Researcher: The target is a bacterial C_GCAxxG_C_C family protein, or possibly one domain of it, and the binder is a 71-residue minibinder.

Target: MSRVSQAVELFQQDCACSQAILATYGETLGLDRNRALRLATGFAGGMRMGETCGAVTGALMVLGLRHGGDHSGTRRGRDAVYAAVQQFTSRFQQRNGSVICKDLLGCDISTPEGMQTARQQNLFKTKCTRMVQDAAEILEDMAPGLPPRHD

Starting binder: HLSPAARELIRLARRIRRAEAAGDDEEYLRLRREARRVGREDSAEISEEEVEAIARDRGMDDYELYWFLFV

Where is the site?

Modeller: It spans the target's helices and loops around Phe11 to Ala16, Ala44 to Arg48, and Ile109 to Lys125. All structures and effects of edits here are inferred from computation, not measured. Each round is compared with the parent sequence, the best binder so far.

Researcher: How would you describe the impact of the binder edits Tyr63Lys/Val71Arg on binding?

Modeller: Negative, most likely. Both add positive charge near the binder's C-terminus, but neither version has a reliable placement on the target, so contacts can't explain it.

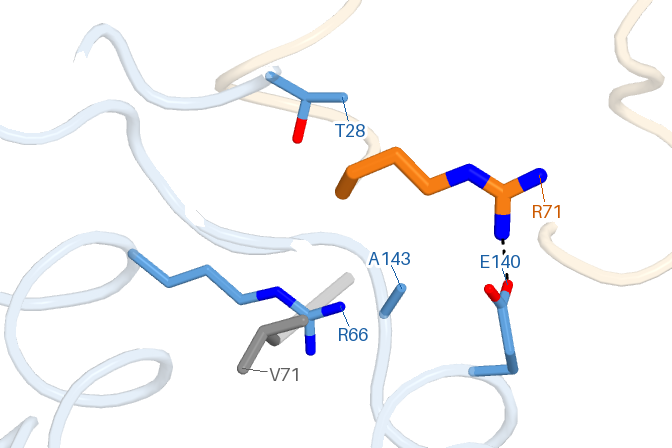
Val71Arg near target Thr28, Arg66, Glu140 and Ala143, with the old binder laid onto the new pose (old side chain gray, new orange, target blue). Throughout, dashed lines are the polar contacts of just the one model drawn; the discussion ignores those that don't recur across predictions.

Researcher: Would Arg33His/Tyr66Lys hurt how this binder sticks?

Modeller: No, likely no real effect, so the parent sequence stays. A pose does emerge, with His33 in helix 2 hydrogen-bonding to target Asp14. Lys66 in helix 4 touches target Met115 but sits near the like-charged target Arg119, which may offset any gain.

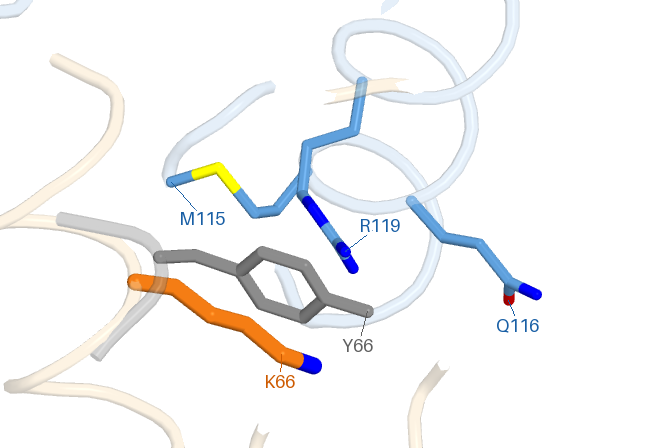
Tyr66Lys with target Met115, Gln116 and Arg119.

Researcher: Should Arg37Glu/Phe70His be avoided?

Modeller: Yes, predicted binding drops. The pair reverses a charge in helix 2 and makes a helix 4 ring more polar. With no dependable pose before or after, the cause is unclear.

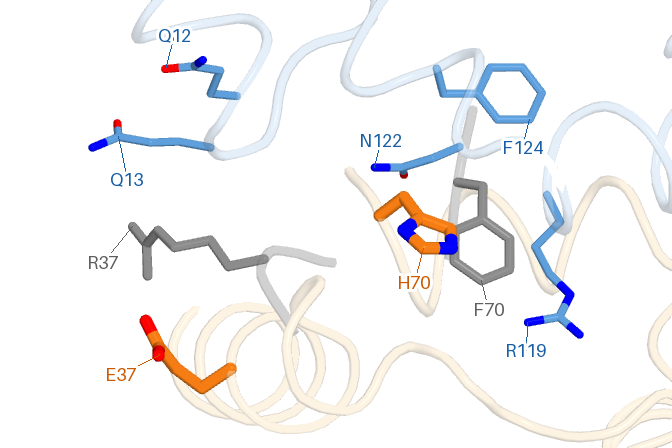
Arg37Glu/Phe70His with target Gln12, Gln13, Arg119, Asn122 and Phe124.

Researcher: What does Glu41Asp/Trp67Phe do to affinity?

Modeller: It's predicted to leave it about the same. A shorter acid in helix 2 and a smaller ring in helix 4 leave the placement uncertain, and neither is kept.

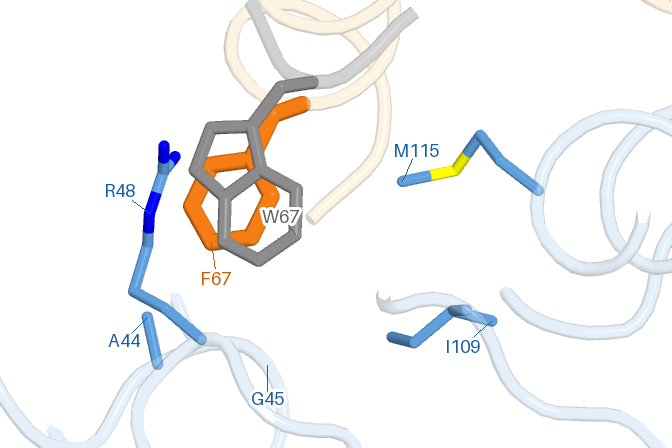
Trp67Phe with target Ala44, Gly45, Arg48, Ile109 and Met115.

Researcher: True or false: with Tyr66Glu, the binder no longer binds as well as the parent sequence.

Modeller: False; it's predicted to bind far better, and becomes the parent sequence. The previously unplaced binder settles, with Glu66 lying against target Met115 and Arg119 and forming a salt bridge with that arginine. Charge pairing probably explains it, since neither tyrosine nor lysine can supply that bridge.

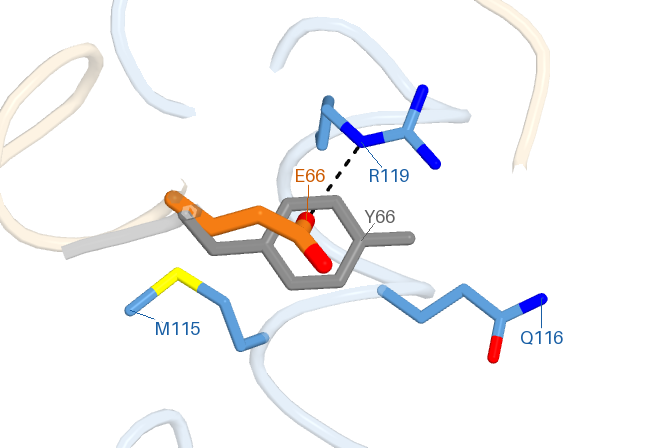
Tyr66Glu with target Met115, Gln116 and Arg119.

Researcher: How would you describe the impact of Ala44Val/Ile46Met?

Modeller: Strongly negative, most likely. In the binder's loop after helix 2, Ala44 grazes target Arg119 and Gln120, while Ile46's backbone hydrogen-bonds to that arginine. The variant has no reliable pose, perhaps because the new side chains reshape the loop.

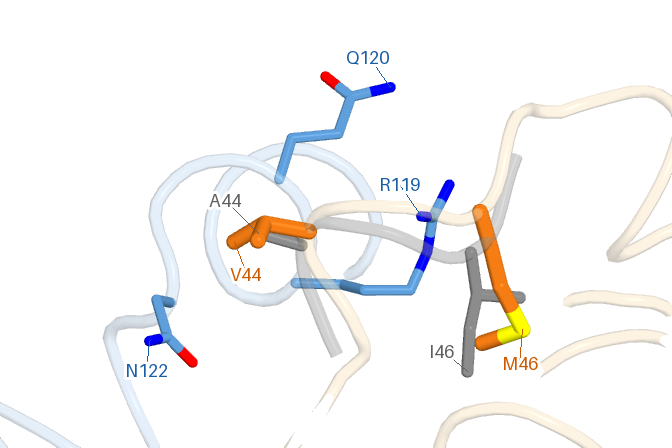
Ala44Val/Ile46Met with target Arg119, Gln120 and Asn122.

Researcher: Would Arg36Gln/Glu48Arg hurt binding?

Modeller: Yes, it's predicted to hurt. Binder Arg36 hydrogen-bonds to the backbone of target Asp14. Glu48, in helix 3, hydrogen-bonds to target Gln116 and pairs with target Arg119. The placement becomes uncertain; one arginine facing another could repel, though either edit may be responsible.

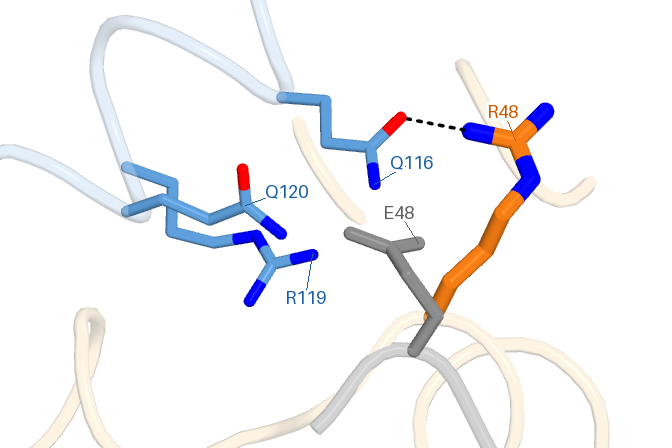
Glu48Arg with target Gln116, Arg119 and Gln120.

Researcher: Should Ala44Glu/Phe70Met be avoided?

Modeller: Yes, modelled binding drops. Binder Glu44 gains a hydrogen bond to target Asn122, and binder Arg36 a salt bridge with target Asp14. However, Phe70 rests on target Arg119 and Phe124, whereas Met70 reaches only Phe124, and binder Val71 leaves target Met115. The lost packing may outweigh the polar gains.

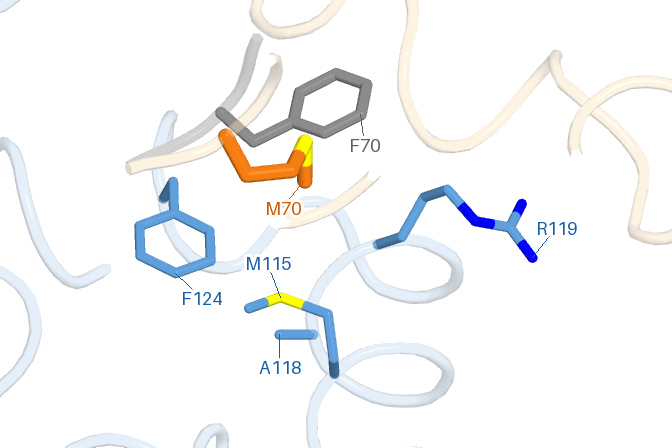
Phe70Met with target Met115, Ala118, Arg119 and Phe124.

Researcher: What does Glu64Asp/Val71Phe do to affinity?

Modeller: It sharply reduces predicted affinity. Glu64 in helix 4 forms a salt bridge with target Arg48, and the terminal Val71 nestles against target Met115 and Phe124. No convincing pose remains: aspartate may fall short, or phenylalanine may be too bulky.

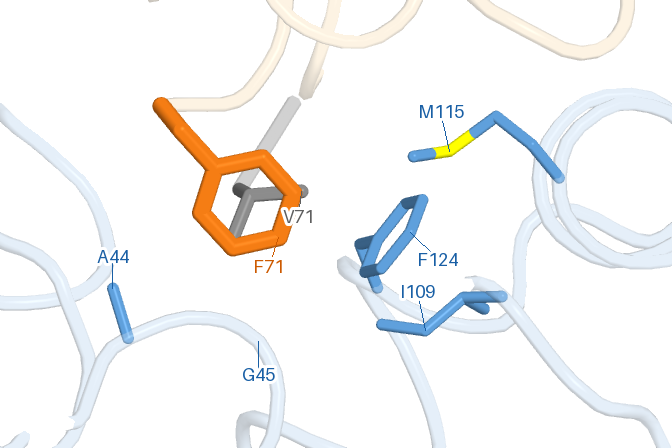
Val71Phe with target Ala44, Gly45, Ile109, Met115 and Phe124.

Researcher: True or false: with Ser43Val/Glu48Gln, the binder no longer binds as well.

Modeller: True, it's expected to bind less well. Ser43 in the loop hydrogen-bonds to target Asn122 and, through backbone, to target Arg119; valine merely touches them. Gln48 replaces the salt bridge to that arginine with a hydrogen bond and loses target Gln116. Binder Glu41 also loses its bridge to target Lys125. Weaker polar pairing is a plausible cause.

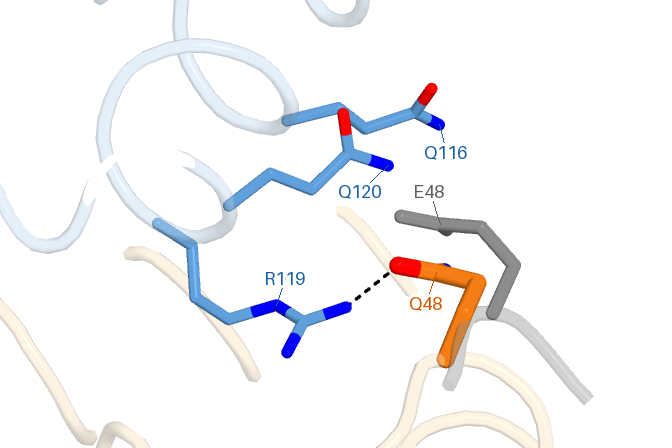
Glu48Gln with target Gln116, Arg119 and Gln120.

Researcher: How would you describe the impact of Glu64Ser/Glu66Tyr?

Modeller: Very negative, most likely. Helix 4 gives up the acids that pair with target Arg48 and Arg119, and the pose becomes unreliable. Restoring Tyr66 alone would recreate the starting binder, so Ser64's share is unknown.

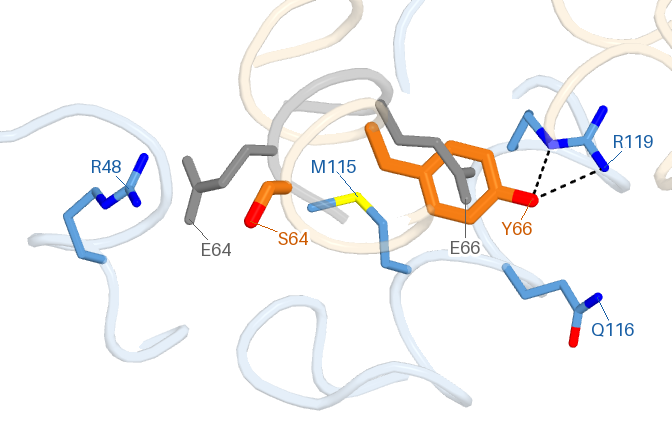
Glu64Ser/Glu66Tyr with target Arg48, Met115, Gln116 and Arg119.

Researcher: Would Arg33Lys/Trp67His hurt binding?

Modeller: Yes, it's predicted to hurt badly. Binder Arg33 touches target Asp14, and Trp67 spreads over target Ala44, Gly45, Arg48 and Met115. The variant has no settled position. Lysine keeps the charge, so I suspect the smaller, more polar histidine, though it isn't tested alone.

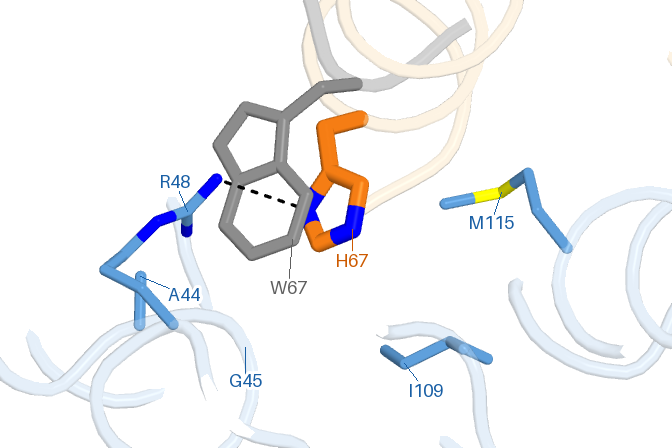
Trp67His with target Ala44, Gly45, Arg48, Ile109 and Met115.

Researcher: Should Arg36Tyr/Glu41Asp be avoided?

Modeller: Yes, computed binding drops steeply. In helix 2, Arg36 holds the backbone of target Asp14 and Glu41 pairs with target Lys125. Afterwards the placement is doubtful, perhaps because tyrosine lacks the charge or aspartate the reach. Asp41 also appears in a neutral round, but that parent sequence has no stable pose to lose.

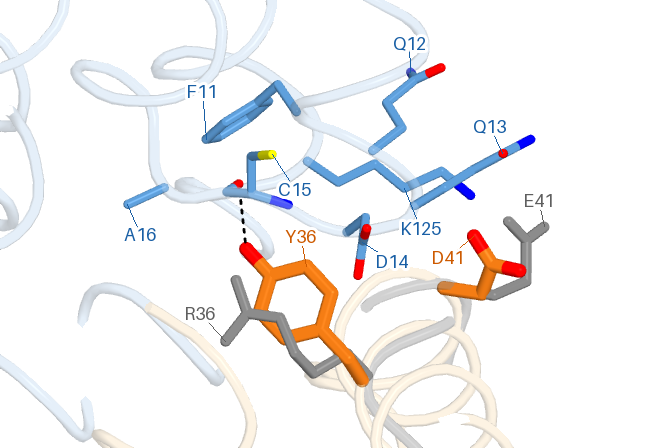
Arg36Tyr/Glu41Asp with target Phe11 to Ala16 and Lys125.

Researcher: What does Tyr63His/Phe70Gln do to affinity?

Modeller: It greatly reduces it in the prediction. Tyr63 in helix 4 covers target Ser110, Thr111, Pro112 and Met115 and hydrogen-bonds to the backbone of target Ile109. Phe70 covers target Arg119 and Phe124. With more polar replacements no trustworthy pose survives, suggesting that hydrophobic packing matters at one or both positions.

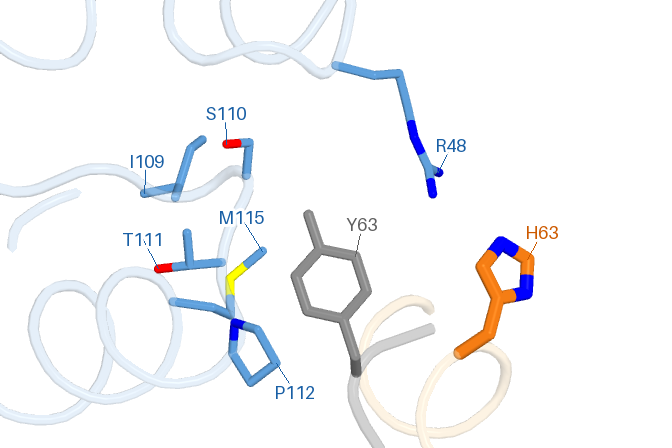
Tyr63His, laid onto the earlier design's pose, with target Arg48, Ile109 to Pro112 and Met115.

Researcher: True or false: with Ile46Leu/Tyr63Phe, the binder no longer binds as well.

Modeller: False; it's predicted to bind better, and both edits enter the parent sequence. Leu46 keeps the backbone bond to target Arg119. Phe63 keeps the ring's packing without the bond to target Ile109, so the hydroxyl looks dispensable. Elsewhere, binder Arg32 gains a salt bridge with target Asp14 and binder Glu41 a backbone bond to target Lys125, while a few contacts fade, including binder Trp67's with target Ala44. Neither edit can take sole credit.

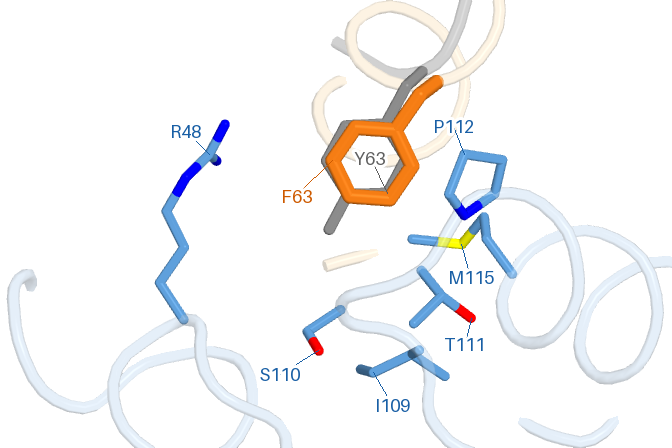
Tyr63Phe with target Arg48, Ile109 to Pro112 and Met115.

Researcher: How would you describe the impact of Gly39Ala/Val51Ile?

Modeller: Positive, most likely, and both are carried forward. Position 39 makes no lasting target contact either way, but alanine may steady helix 2. In helix 3, Ile51 leans on target Arg119 as valine does, perhaps more snugly. Binder Arg33 also gains a salt bridge with target Asp14.

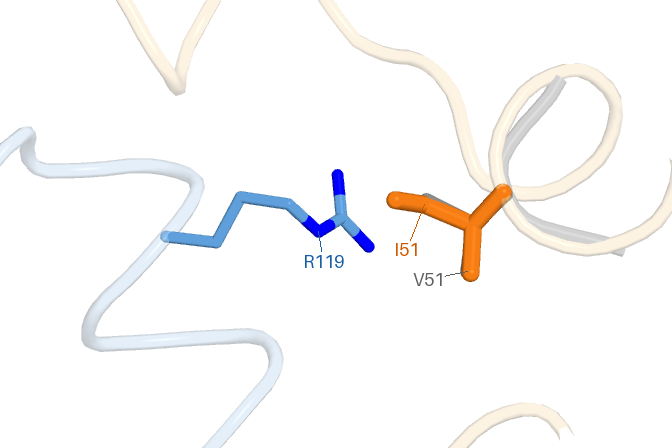
Val51Ile with target Arg119.

Researcher: Would Leu46Phe/Glu66Lys hurt binding?

Modeller: Yes, it's predicted to hurt severely, and the pose is no longer dependable. Lysine replaces the acid paired with target Arg119 with a like charge, while phenylalanine may disturb the loop's backbone bond to that residue. Lys66's earlier neutral round is against a parent sequence with no such bridge to lose.

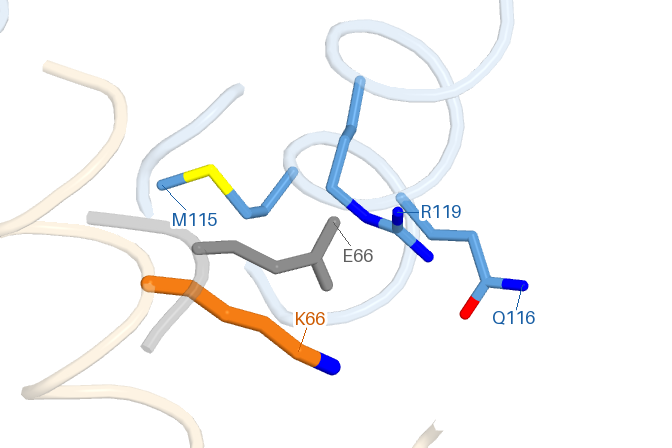
Glu66Lys with target Met115, Gln116 and Arg119.

Researcher: Which design is best overall?

Modeller: The one carrying Gly39Ala/Ile46Leu/Val51Ile/Tyr63Phe/Tyr66Glu. It has a confidently modelled interface and is predicted to bind far better than the start.

Final binder: HLSPAARELIRLARRIRRAEAAGDDEEYLRLRREARRVAREDSAELSEEEIEAIARDRGMDDFELEWFLFV

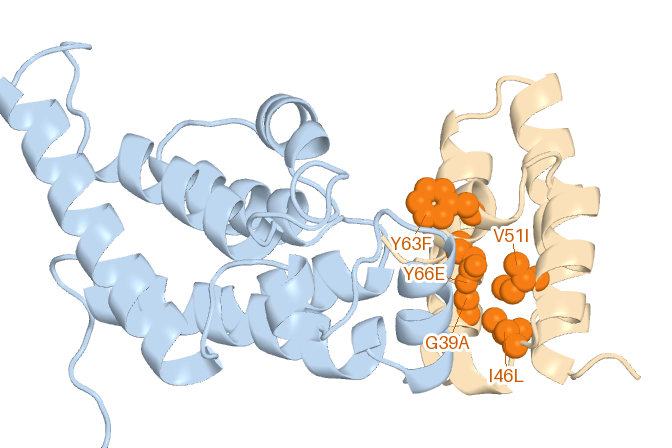
The final complex, with the target pale blue, the binder pale orange and side chains that differ from the start as orange spheres.

Researcher: What does this target want from a binder?

Modeller: The predictions favor surrounding target Arg119 with an acid at binder position 66, hydrophobic Ile51 and Phe70, and hydrogen bonds from the binder's loop at Ser43, Ala44 and Leu46. Only Glu66 has support from a lone edit; the rest comes from pairs and contacts.

They also favor large hydrophobic rings at binder positions 63 and 67, flanking target Met115, and a compact Val71. Binder Glu64 and Glu41 suit target Arg48 and Lys125, while the binder's arginines at 32, 33 and 36 suit target Asp14. Binder Glu48 seems useful in earlier poses, though it isn't among the final contacts.

They disfavor positive charge facing target Arg119, shortening or neutralizing the paired acids, making the aromatic positions polar, and adding bulk to the binder's loop.